# Designing a nanobody against a small secreted protein from Cytospora

The surface covered by this nanobody is built mostly from β-strands and their connecting loops, with exposed aromatic side chains among small and polar ones. It belongs to a small secreted protein from Cytospora, and the sequence used may represent just one domain.

Target: MHYNYTILTILLCLTARTVAAPQNLTESDINGNAQAHLDLDAPAQDMTAREHKWKIRCMRRTCNHRDTECEWFFYIDTGHHDRHPTECHFFVSGHSASRTDTQGHRCGHFTVSSGWSGQFGHGQGFTVLSVVDHVNNLIAWPGYTDKQLEACETVYPDLEFPVSCLPGT

Starting nanobody: QVQLVESGGGLVQPGGRLRLSCAASGFTFRSYLLQWYRQSPGTERELVAAIFPDGGRTDYGDSVKGRFTISRDNAKTTVYLEMNSLKPEDTATYYCSARGARLQYWGRGTQVTVSS

Structure prediction before any mutation:
């Protein structure tokens, strides 16, 4: 049984998600109150004895001059030796496209959504992505500042982000 | 169930220090962006500090930069806010938060009062 950390993590996350999906976990509970069922990810992840991370490679966001459209391009690298990184390529349109939330972009078997925050004030914006693997019930939340995304064509170096079980649904 | 429980608030004199803690459970702590907000009565919540999941990159609001330090301990599933050189205008209820891309979890808050 090789590919152990990815395969074992997947099995444990599916098991943990099934056990962790009891009553009272709703969208409103997530948005308005921290009352939810116990996080069972810790026992499953403790069984692997290693932190699982995905690398987001070649991240770039390129926006037109009027900021009405931004192109996102990157690869999702799960670190599995016999799998190629998954290309993710999508466009966001809006009045201020670099600041526009979006959801539901399909990248292979991953789904990508994003949310922008300007709550620190001018010049300190940042974006958090969600990258969801629905086949294996895994998620990561890559985060990038506007300064990182606007500095060059590609964010350097590539960043790694911890992987979790998909939150209880 | 997701829980975020703040502690360490209290009454302190100007120029003093406090360390806030936020104990988390019910979700995979290490993968989230963690934040501290504060709110005084009659005002909107203000984002004070954030720490990213990718090796501890941090950012701060201008009013606290250089005085406050956010940190996280993934083994203890706890996020901290070290507050130094406290001023009366830092008086507020402080909330910790864990954020995904579009969804956010909140704690109930802990009171910090800075007064002579």
């Amino acid at each position: 049984m090789h590919y152990n950390y990815t395969i074992l993590t997947i099995l444990l996350c599916l098991t943990a998600r099934t056990v962790a999906a009891p009553q009272n976990l709703t969208e409103s509970d997530i948005n308005g109150n921290a009352q939810a069922h116990l996080d069972l990810d810790a026992p499953a992840q403790d069984m692997t004895a290693r932190e699982h991370k995905w690398k987001i490679r070649c991240m770039r966001r390129t926006c037109n001059h009027r900021d009405t459209e931004c192109e996102w391009f990157f690869y999702i690298d799960t670190g599995h030796h016999d799998r190629h990184p998954t290309e993710c390529h999508f466009f966001v349109s809006g009045h201020s496209a670099s600041r526009t939330d979006t959801q539901g972009h399909r990248c292979g078997h991953f789904t990508v959504s994003s949310g922008w925050s300007g709550q620190f004030g001018h010049g300190q914006g940042f974006t958090v992505l969600s990258v969801v693997d629905h086949v294996n019930n895994l998620i990561a939340w890559p985060g990038y500042t506007d300064k990182q995304l606007e500095a060059c064509e590609t964010v350097y170096p590539d960043l790694e982000f911890p992987v979790s079980c998909l939150p209880g649904t | 169930q997701v829980q975020l429980v703040e502690s360490g608030g209290g009454l302190v004199q100007p120029g003093g220090r406090l360390r806030l803690s936020c104990a988390a459970s019910g979700f995979t702590f290490r993968s989230y962006l963690l934040q501290w907000y504060r709110q005084s009565p009659g005002t909107e919540r203000e984002l004070v500090a954030a720490i990213f999941p990718d090796g501890g990159r941090t950012d701060y609001g201008d009013s606290v930069k250089g005085r406050f330090t956010i940190s996280r301990d993934n083994a203890k599933t706890t996020v901290y806010l070290e507050m130094n050189s406290l001023k009366p205008e830092d008086t507020a209820t402080y909330y910790c938060s864990a954020r995904g891309a579009r969804l956010q979890y909140w704690g109930r808050g802990t009171q910090v009062t800075v007064s002579s």

Numbering is sequential along each chain, with no antibody scheme applied. All structures and outcomes came from computation, and none was measured experimentally.

At the start, the binder's CDR1 lay against target W141 and S164. CDR2 spanned target F120, F126, G143 and the F161–P162 segment, while CDR3 reached target S114, L129 and S130. The framework joined in, with binder Y37 hydrogen-bonding to target Q119 and binder L47 resting on target Q119, F120 and F126. Each step was compared with the incumbent, the best design up to that point.

## Step 1: Y32F and D54P

With Y32F in CDR1 and D54P in CDR2, the nanobody was predicted to bind more tightly. Binder F32 lay against target W141 as the tyrosine had, suggesting that the ring sufficed without its hydroxyl. Binder position 54 moved from target F161 to P162 as the pose shifted. Proline removes a charge and stiffens a loop, but neither mutation was tested alone. Both were carried forward.

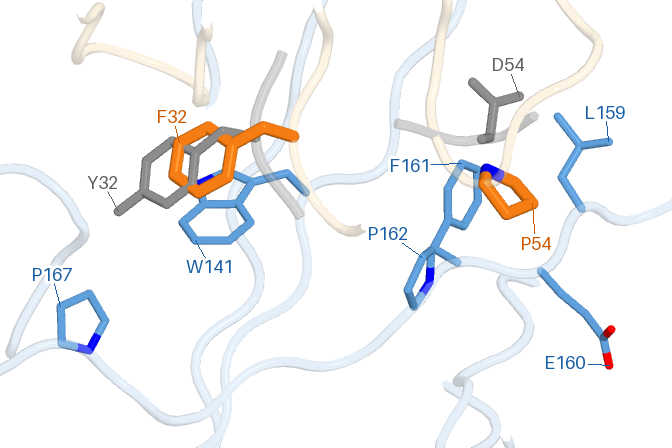
Y32F and D54P near target W141, F161 and P162, with old side chains in gray, new ones in orange and target residues in blue. Here and below, any dashes link polar atoms that lie close in one sampled model; the text goes by what most predictions agree on, which may be fewer bonds.

## Step 2: S31Y, A101R and Y105Q

Combining S31Y in CDR1 with A101R and Y105Q in CDR3 gave a variant that badly underperformed in silico. It could not be placed reliably on the target. Binder S31 had touched target W141 and hydrogen-bonded to S164, and binder A101 had nestled against target S114, V128, L129 and S130. Binder Y105 had no consistent partner. Enlarging the two small residues may have crowded the interface. The incumbent stayed.

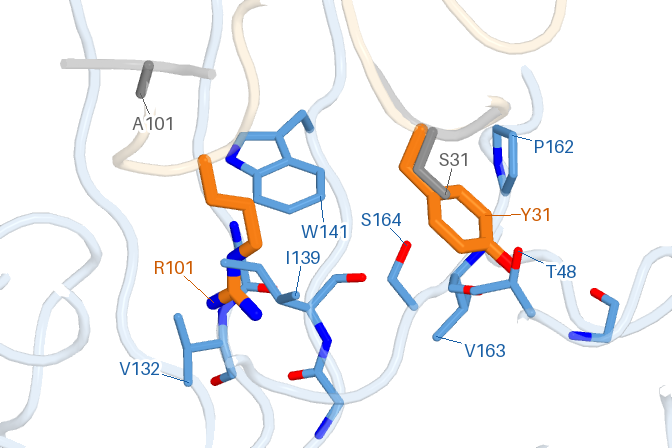
S31Y and A101R overlaid on the earlier pose, near target V131, W141 and S164.

## Step 3: R57Y

The CDR2 mutation R57Y was predicted to bind far more weakly. Binder R57 had hydrogen-bonded to target Q148 and the backbone of target G143, and the variant had no dependable binding mode. Tyrosine probably could not replace arginine's flexible reach and multiple hydrogen-bond donors, so R57 was retained.

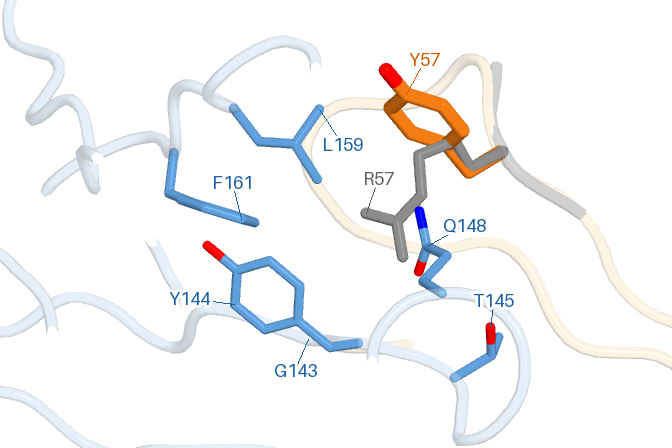
R57Y overlaid on the earlier pose, beside target G143, T145 and Q148.

## Step 4: R99K

R99K, in CDR3, underperformed by a wide margin in silico. Binder R99 had only grazed target G115, W116, S117, Q119, F126 and V128, yet with lysine the model found no convincing complex. Such light contacts hardly explained the loss. Since the charge was preserved, arginine's flat guanidinium group may have been what mattered. The mutation was dropped.

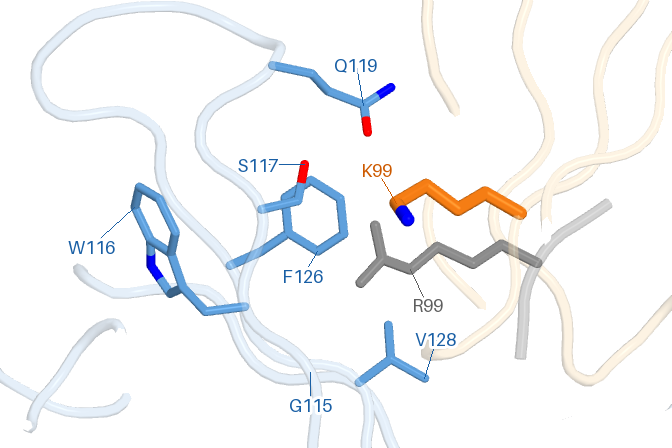
R99K beside target S117, Q119, F126 and V128.

## Step 5: G100F

Introducing G100F into CDR3 made predicted binding much worse. Binder G100 had sat lightly against target V128 and W141, whereas F100 met target R60 in a different pose altogether. The original site may have lacked room for a ring, or the loop may have needed glycine's backbone freedom. Glycine stayed.

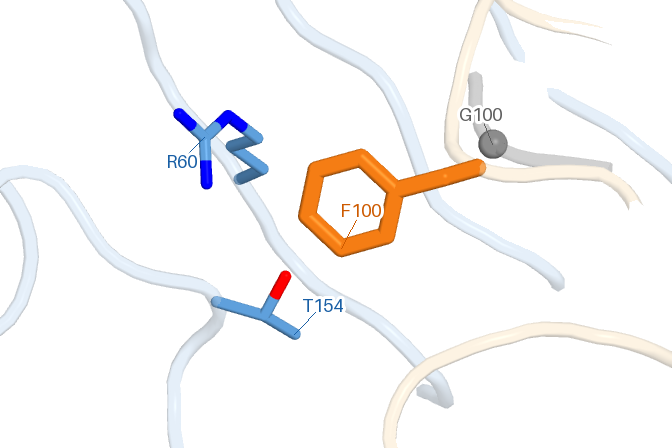
G100F near target R60 and T154, with the old binder overlaid on the variant's pose.

## Step 6: A101Y

The CDR3 variant A101Y was predicted to bind much more weakly. Binder A101 had fitted its methyl group against target S114, V128, L129 and S130, and the tyrosine variant had no trustworthy pose. This single mutation suggested a shallow site with little space for an aromatic ring. It was not adopted.

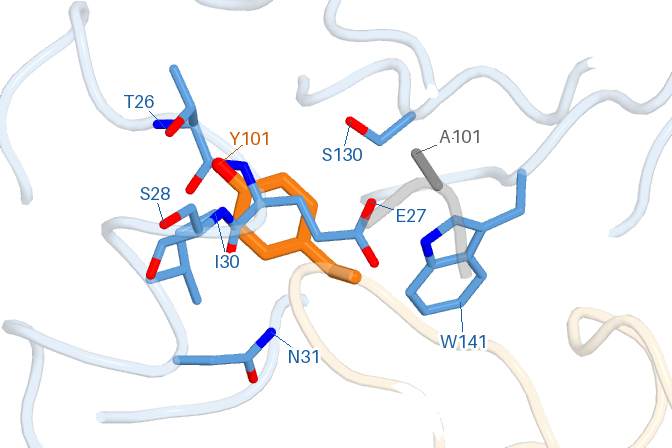
A101Y overlaid on the earlier pose, near target E27, S130 and W141.

## Step 7: R30Y, A50G and R99V

R30Y in CDR1, A50G in CDR2 and R99V in CDR3 together underperformed severely in silico. Binder R30 had leaned on target P162, binder A50 on target F120, and binder R99 had brushed the region around target F126. No reliable pose remained. Losing R99 was a plausible cause given step 4, though glycine also removed the methyl group facing F120. The incumbent was unchanged.

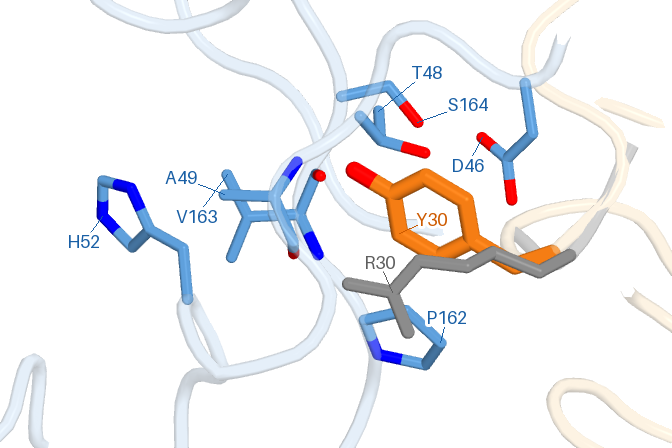
R30Y overlaid on the earlier pose, near target H52, P162 and V163.

## Step 8: R30G, P54N and A101V

A variant with R30G, P54N and A101V, one in each CDR, was predicted to bind far worse. Its position on the target was uncertain. Binder R30 and P54 had both contacted target P162, and their replacements could have loosened those loops. Branched valine may also have been too wide for binder A101's site by target L129 and S130. These effects could not be separated, and all three mutations were discarded.

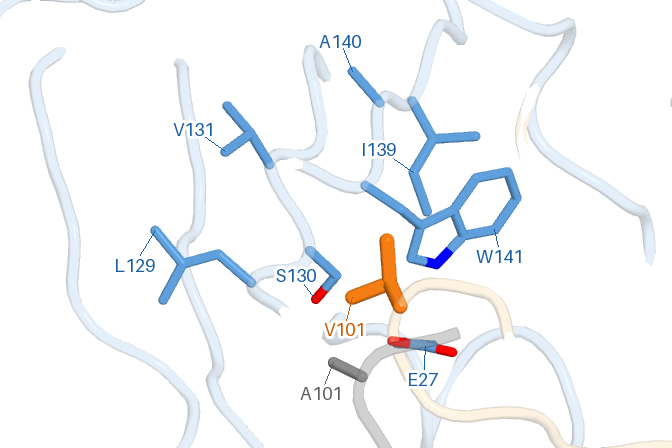
A101V overlaid on the earlier pose, beside target L129, S130 and W141.

## Step 9: R102K

R102K, in CDR3, outperformed the incumbent in silico. Binder R102 had hydrogen-bonded to target Q103. In a shifted pose, lysine preserved that bond and also settled against target D101. Its slimmer, positively charged tip may have fitted better beside the acidic loop residue, although no salt bridge was identified. K102 joined F32 and P54 in the incumbent.

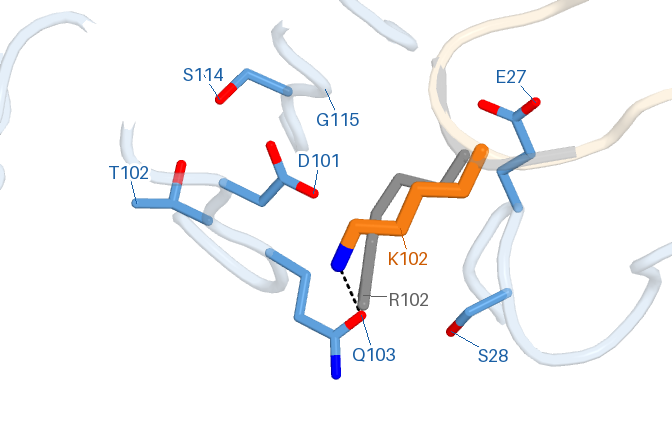
R102K beside target D101, T102 and Q103.

## Step 10: S31Q, L33R and A101S

With S31Q and L33R in CDR1 and A101S in CDR3, predicted binding became much weaker. Binder S31 had contacted target W141 and S164, binder L33 target F126, and binder A101 target S114 and L129. The variant lacked a credible pose. Putting a charge where leucine had covered an aromatic ring could have been costly, but the other mutations may have contributed. None was kept.

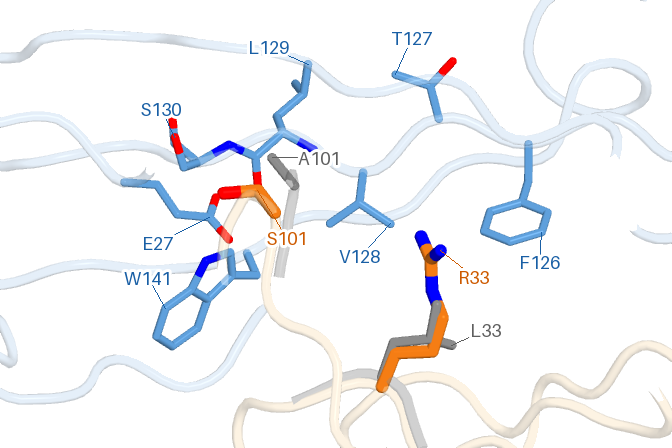
L33R and A101S overlaid on the earlier pose, near target F126, L129 and S130.

## Step 11: R30Y, A50Y and D59W

R30Y in CDR1, with A50Y and D59W in CDR2, was predicted to bind far worse. Binder R30 had touched target P162 and hydrogen-bonded to the backbone of target H52 and V163. Binder A50 and D59 had flanked target F120, with D59 also bonding to target Q124.

The variant took up another pose, in which binder Y50 and W59 met target H84 and binder Y30 just skimmed target E153. Two large rings may not have fitted around F120. The incumbent stood.

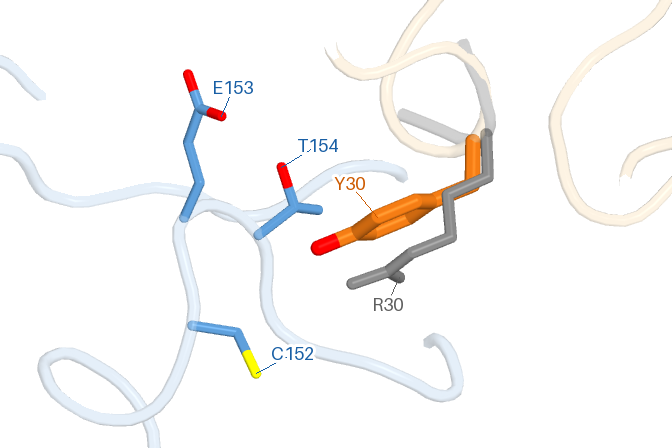
R30Y near target C152, E153 and T154, with the old binder overlaid on the variant's pose.

## Step 12: F52W, P53N and P54D

Changing CDR2 with F52W, P53N and P54D gave a nanobody predicted to bind more tightly. Binder W52 kept the old ring's contacts with target F126 and G143 and exchanged T145 for the hydrophobic V128. Binder N53 stayed against target P162 and added a hydrogen bond to the backbone of target W141, which proline, lacking a donor, could not offer. Binder D54, the starting residue, returned from target P162 to F161.

Hydrogen bonds from binder S31 to target S164 and from binder D59 to target Q124 disappeared. The broader ring and new backbone bond plausibly compensated, though no single mutation could be credited. All three entered the incumbent.

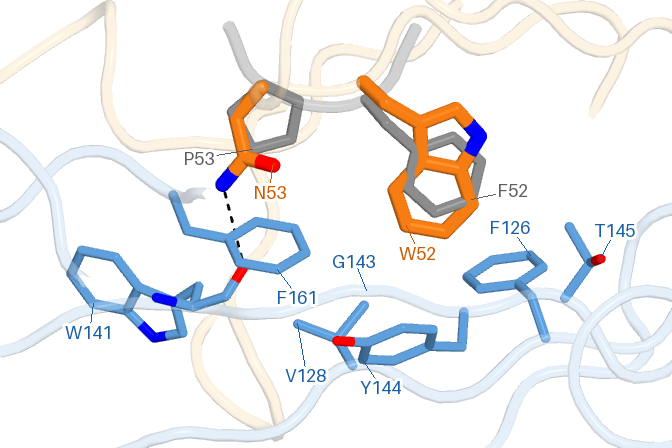
F52W and P53N among target F126, V128, W141 and G143.

## Step 13: F32Y, D54N and R99W

The combination of F32Y, D54N and R99W, spread across the three CDRs, greatly underperformed in silico. Binder F32, D54 and R99 had rested on target W141, F161 and F126 respectively, and no pose could now be assigned with confidence. Y32 had been compatible with the starting complex and D54N preserved size, making R99W the likeliest cause, though an unproven one. The variant was set aside.

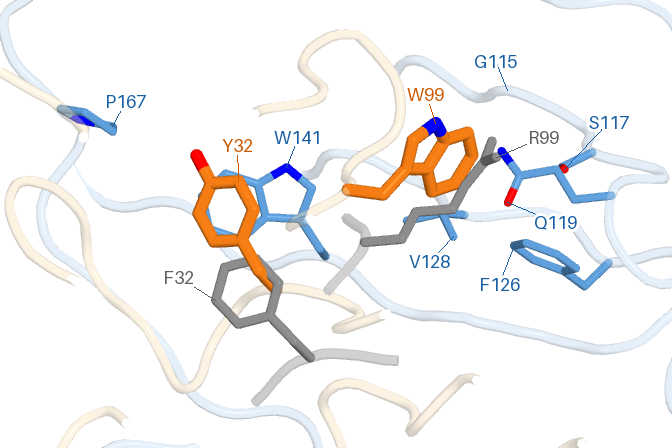
F32Y and R99W near target Q119, F126 and W141.

## Step 14: R99I

On its own, the CDR3 mutation R99I was predicted to bind far more weakly. Binder R99 had lain against target F126, and isoleucine left the complex poorly defined. Hydrophobicity alone therefore seemed no more adequate than lysine's charge had been. Arginine combines length with a planar cation that suits aromatic neighbours, which might explain both results. R99 remained.

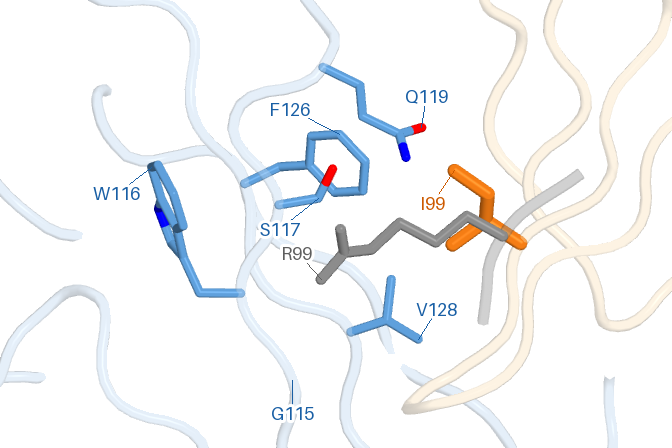
R99I beside target S117, Q119 and F126.

## Step 15: S31D

Placing S31D in CDR1 led to much worse predicted binding. Binder D31 still touched target W141 and gained a hydrogen bond to target S164. As the pose shifted, binder R30 also bonded to target S164, binder R99 bonded to target S117, and binder Y37 reached target F120. Meanwhile, binder T28 left target S164, and binder L47 left target Q119 and F126.

These exchanges did not clearly explain so large a loss. Partly burying a carboxylate beside tryptophan may have cost more than the new bonds repaid. Serine was kept.

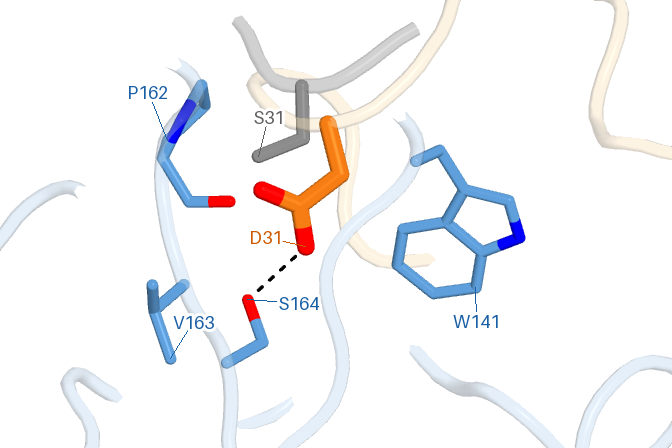
S31D near target W141, V163 and S164.

## Step 16: L33E and R99L

Pairing L33E in CDR1 with R99L in CDR3 produced a variant that strongly underperformed in silico. Binder L33 and R99 had both covered target F126, and without them there was no reliable placement. Glutamate is a poor partner for an aromatic face, and leucine lacks arginine's reach and charge, so either could have been responsible. The incumbent held.

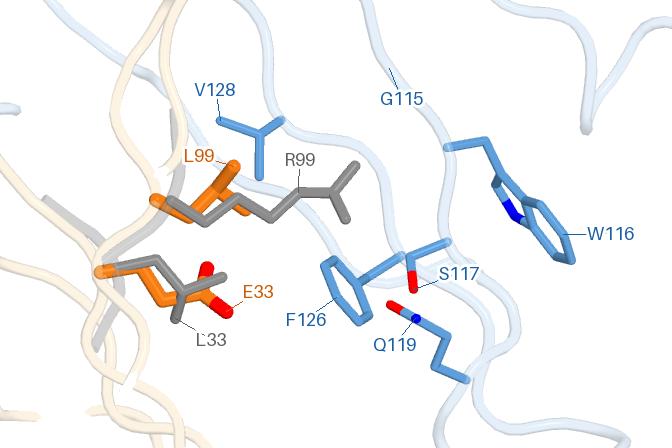
L33E and R99L overlaid on the earlier pose, near target Q119, F126 and V128.

## Step 17: R30L, N53W and R99I

The set R30L, N53W and R99I, one per CDR, was predicted to bind much more weakly. No convincing pose emerged. Binder R30 had only brushed target P162 and V163, while binder N53 had touched target P162 and bonded to the backbone of target W141. R99I alone had caused a large loss by removing the arginine beside target F126, so little could be learned about the other two mutations. None was carried forward.

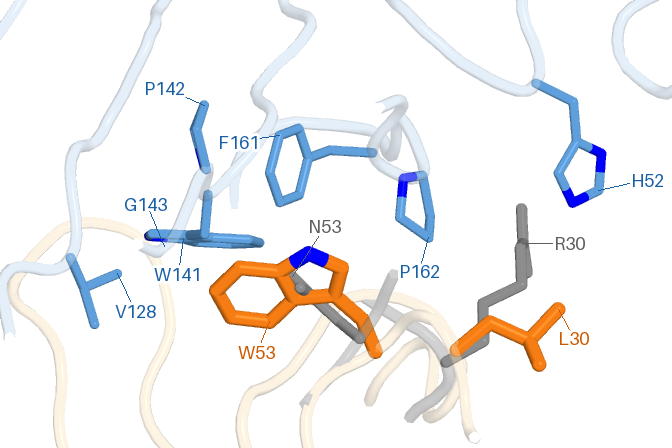
R30L and N53W overlaid on the earlier pose, near target H52, W141 and P162.

## Step 18: S31G and K102L

With S31G in CDR1 and K102L in CDR3, predicted binding was essentially unchanged. Binder G31 made only faint contact with target W141. Binder L102 lay against target D101 and Q103 but lacked lysine's hydrogen bond to Q103.

In the shifted pose, binder T28 moved from target S164 to W141, binder L33 reached target F120, and binder Q35 bonded to target Q119. Binder L47 lost target Q119 and F126. Gains and losses may have balanced, and the incumbent was retained.

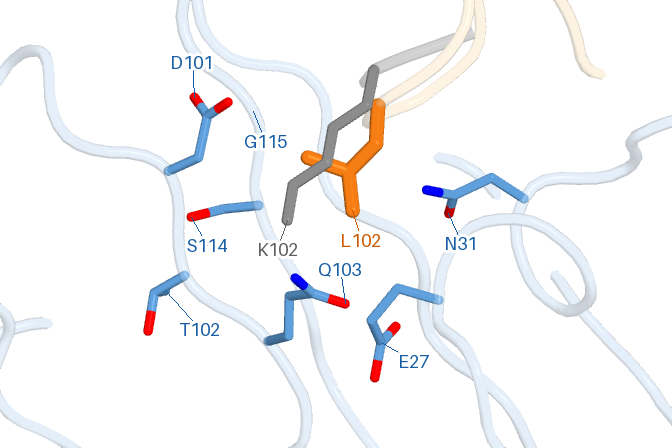
K102L beside target D101, T102 and Q103.

## The resulting design

The best design overall came from step 12. It carried Y32F, F52W, P53N and R102K, had a confidently modelled interface, and was predicted to bind far more tightly than the starting nanobody.

Final nanobody: QVQLVESGGGLVQPGGRLRLSCAASGFTFRSFLLQWYRQSPGTERELVAAIWNDGGRTDYGDSVKGRFTISRDNAKTTVYLEMNSLKPEDTATYYCSARGAKLQYWGRGTQVTVSS

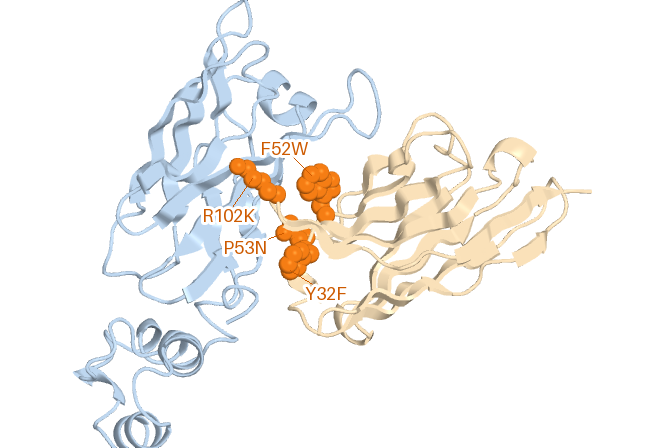
The whole final complex, with the target in pale blue, the binder in pale orange and side chains that differ from the start as orange spheres.

## What this target wants from a binder

The predictions favored covering the target's exposed aromatics with mostly nonpolar side chains: binder L33, L47 and W52 on target F126, binder L47 and A50 on target F120, and binder F32 on target W141. Polar anchors surrounded this patch. Binder R57 bonded to target Q148 and the G143 backbone, binder N53 to the target W141 backbone, and binder Y37 to target Q119. Support for F32, W52 and N53 came only from combined mutations, and the framework contacts were never mutated.

In CDR3, the predictions favored arginine at binder position 99, where even lysine fared poorly, followed by small residues at 100 and 101. At binder position 102, lysine was preferred to arginine beside target D101 and Q103, while leucine was tolerated alongside S31G.

The clearest things to avoid, judging by single mutations, were replacing binder R57 or R99, putting aromatic rings at binder positions 100 or 101, and placing aspartate at binder position 31, where small, neutral residues fared best. Combined mutations also cautioned, less firmly, against charge at binder position 33 and bulk at 50 and 59.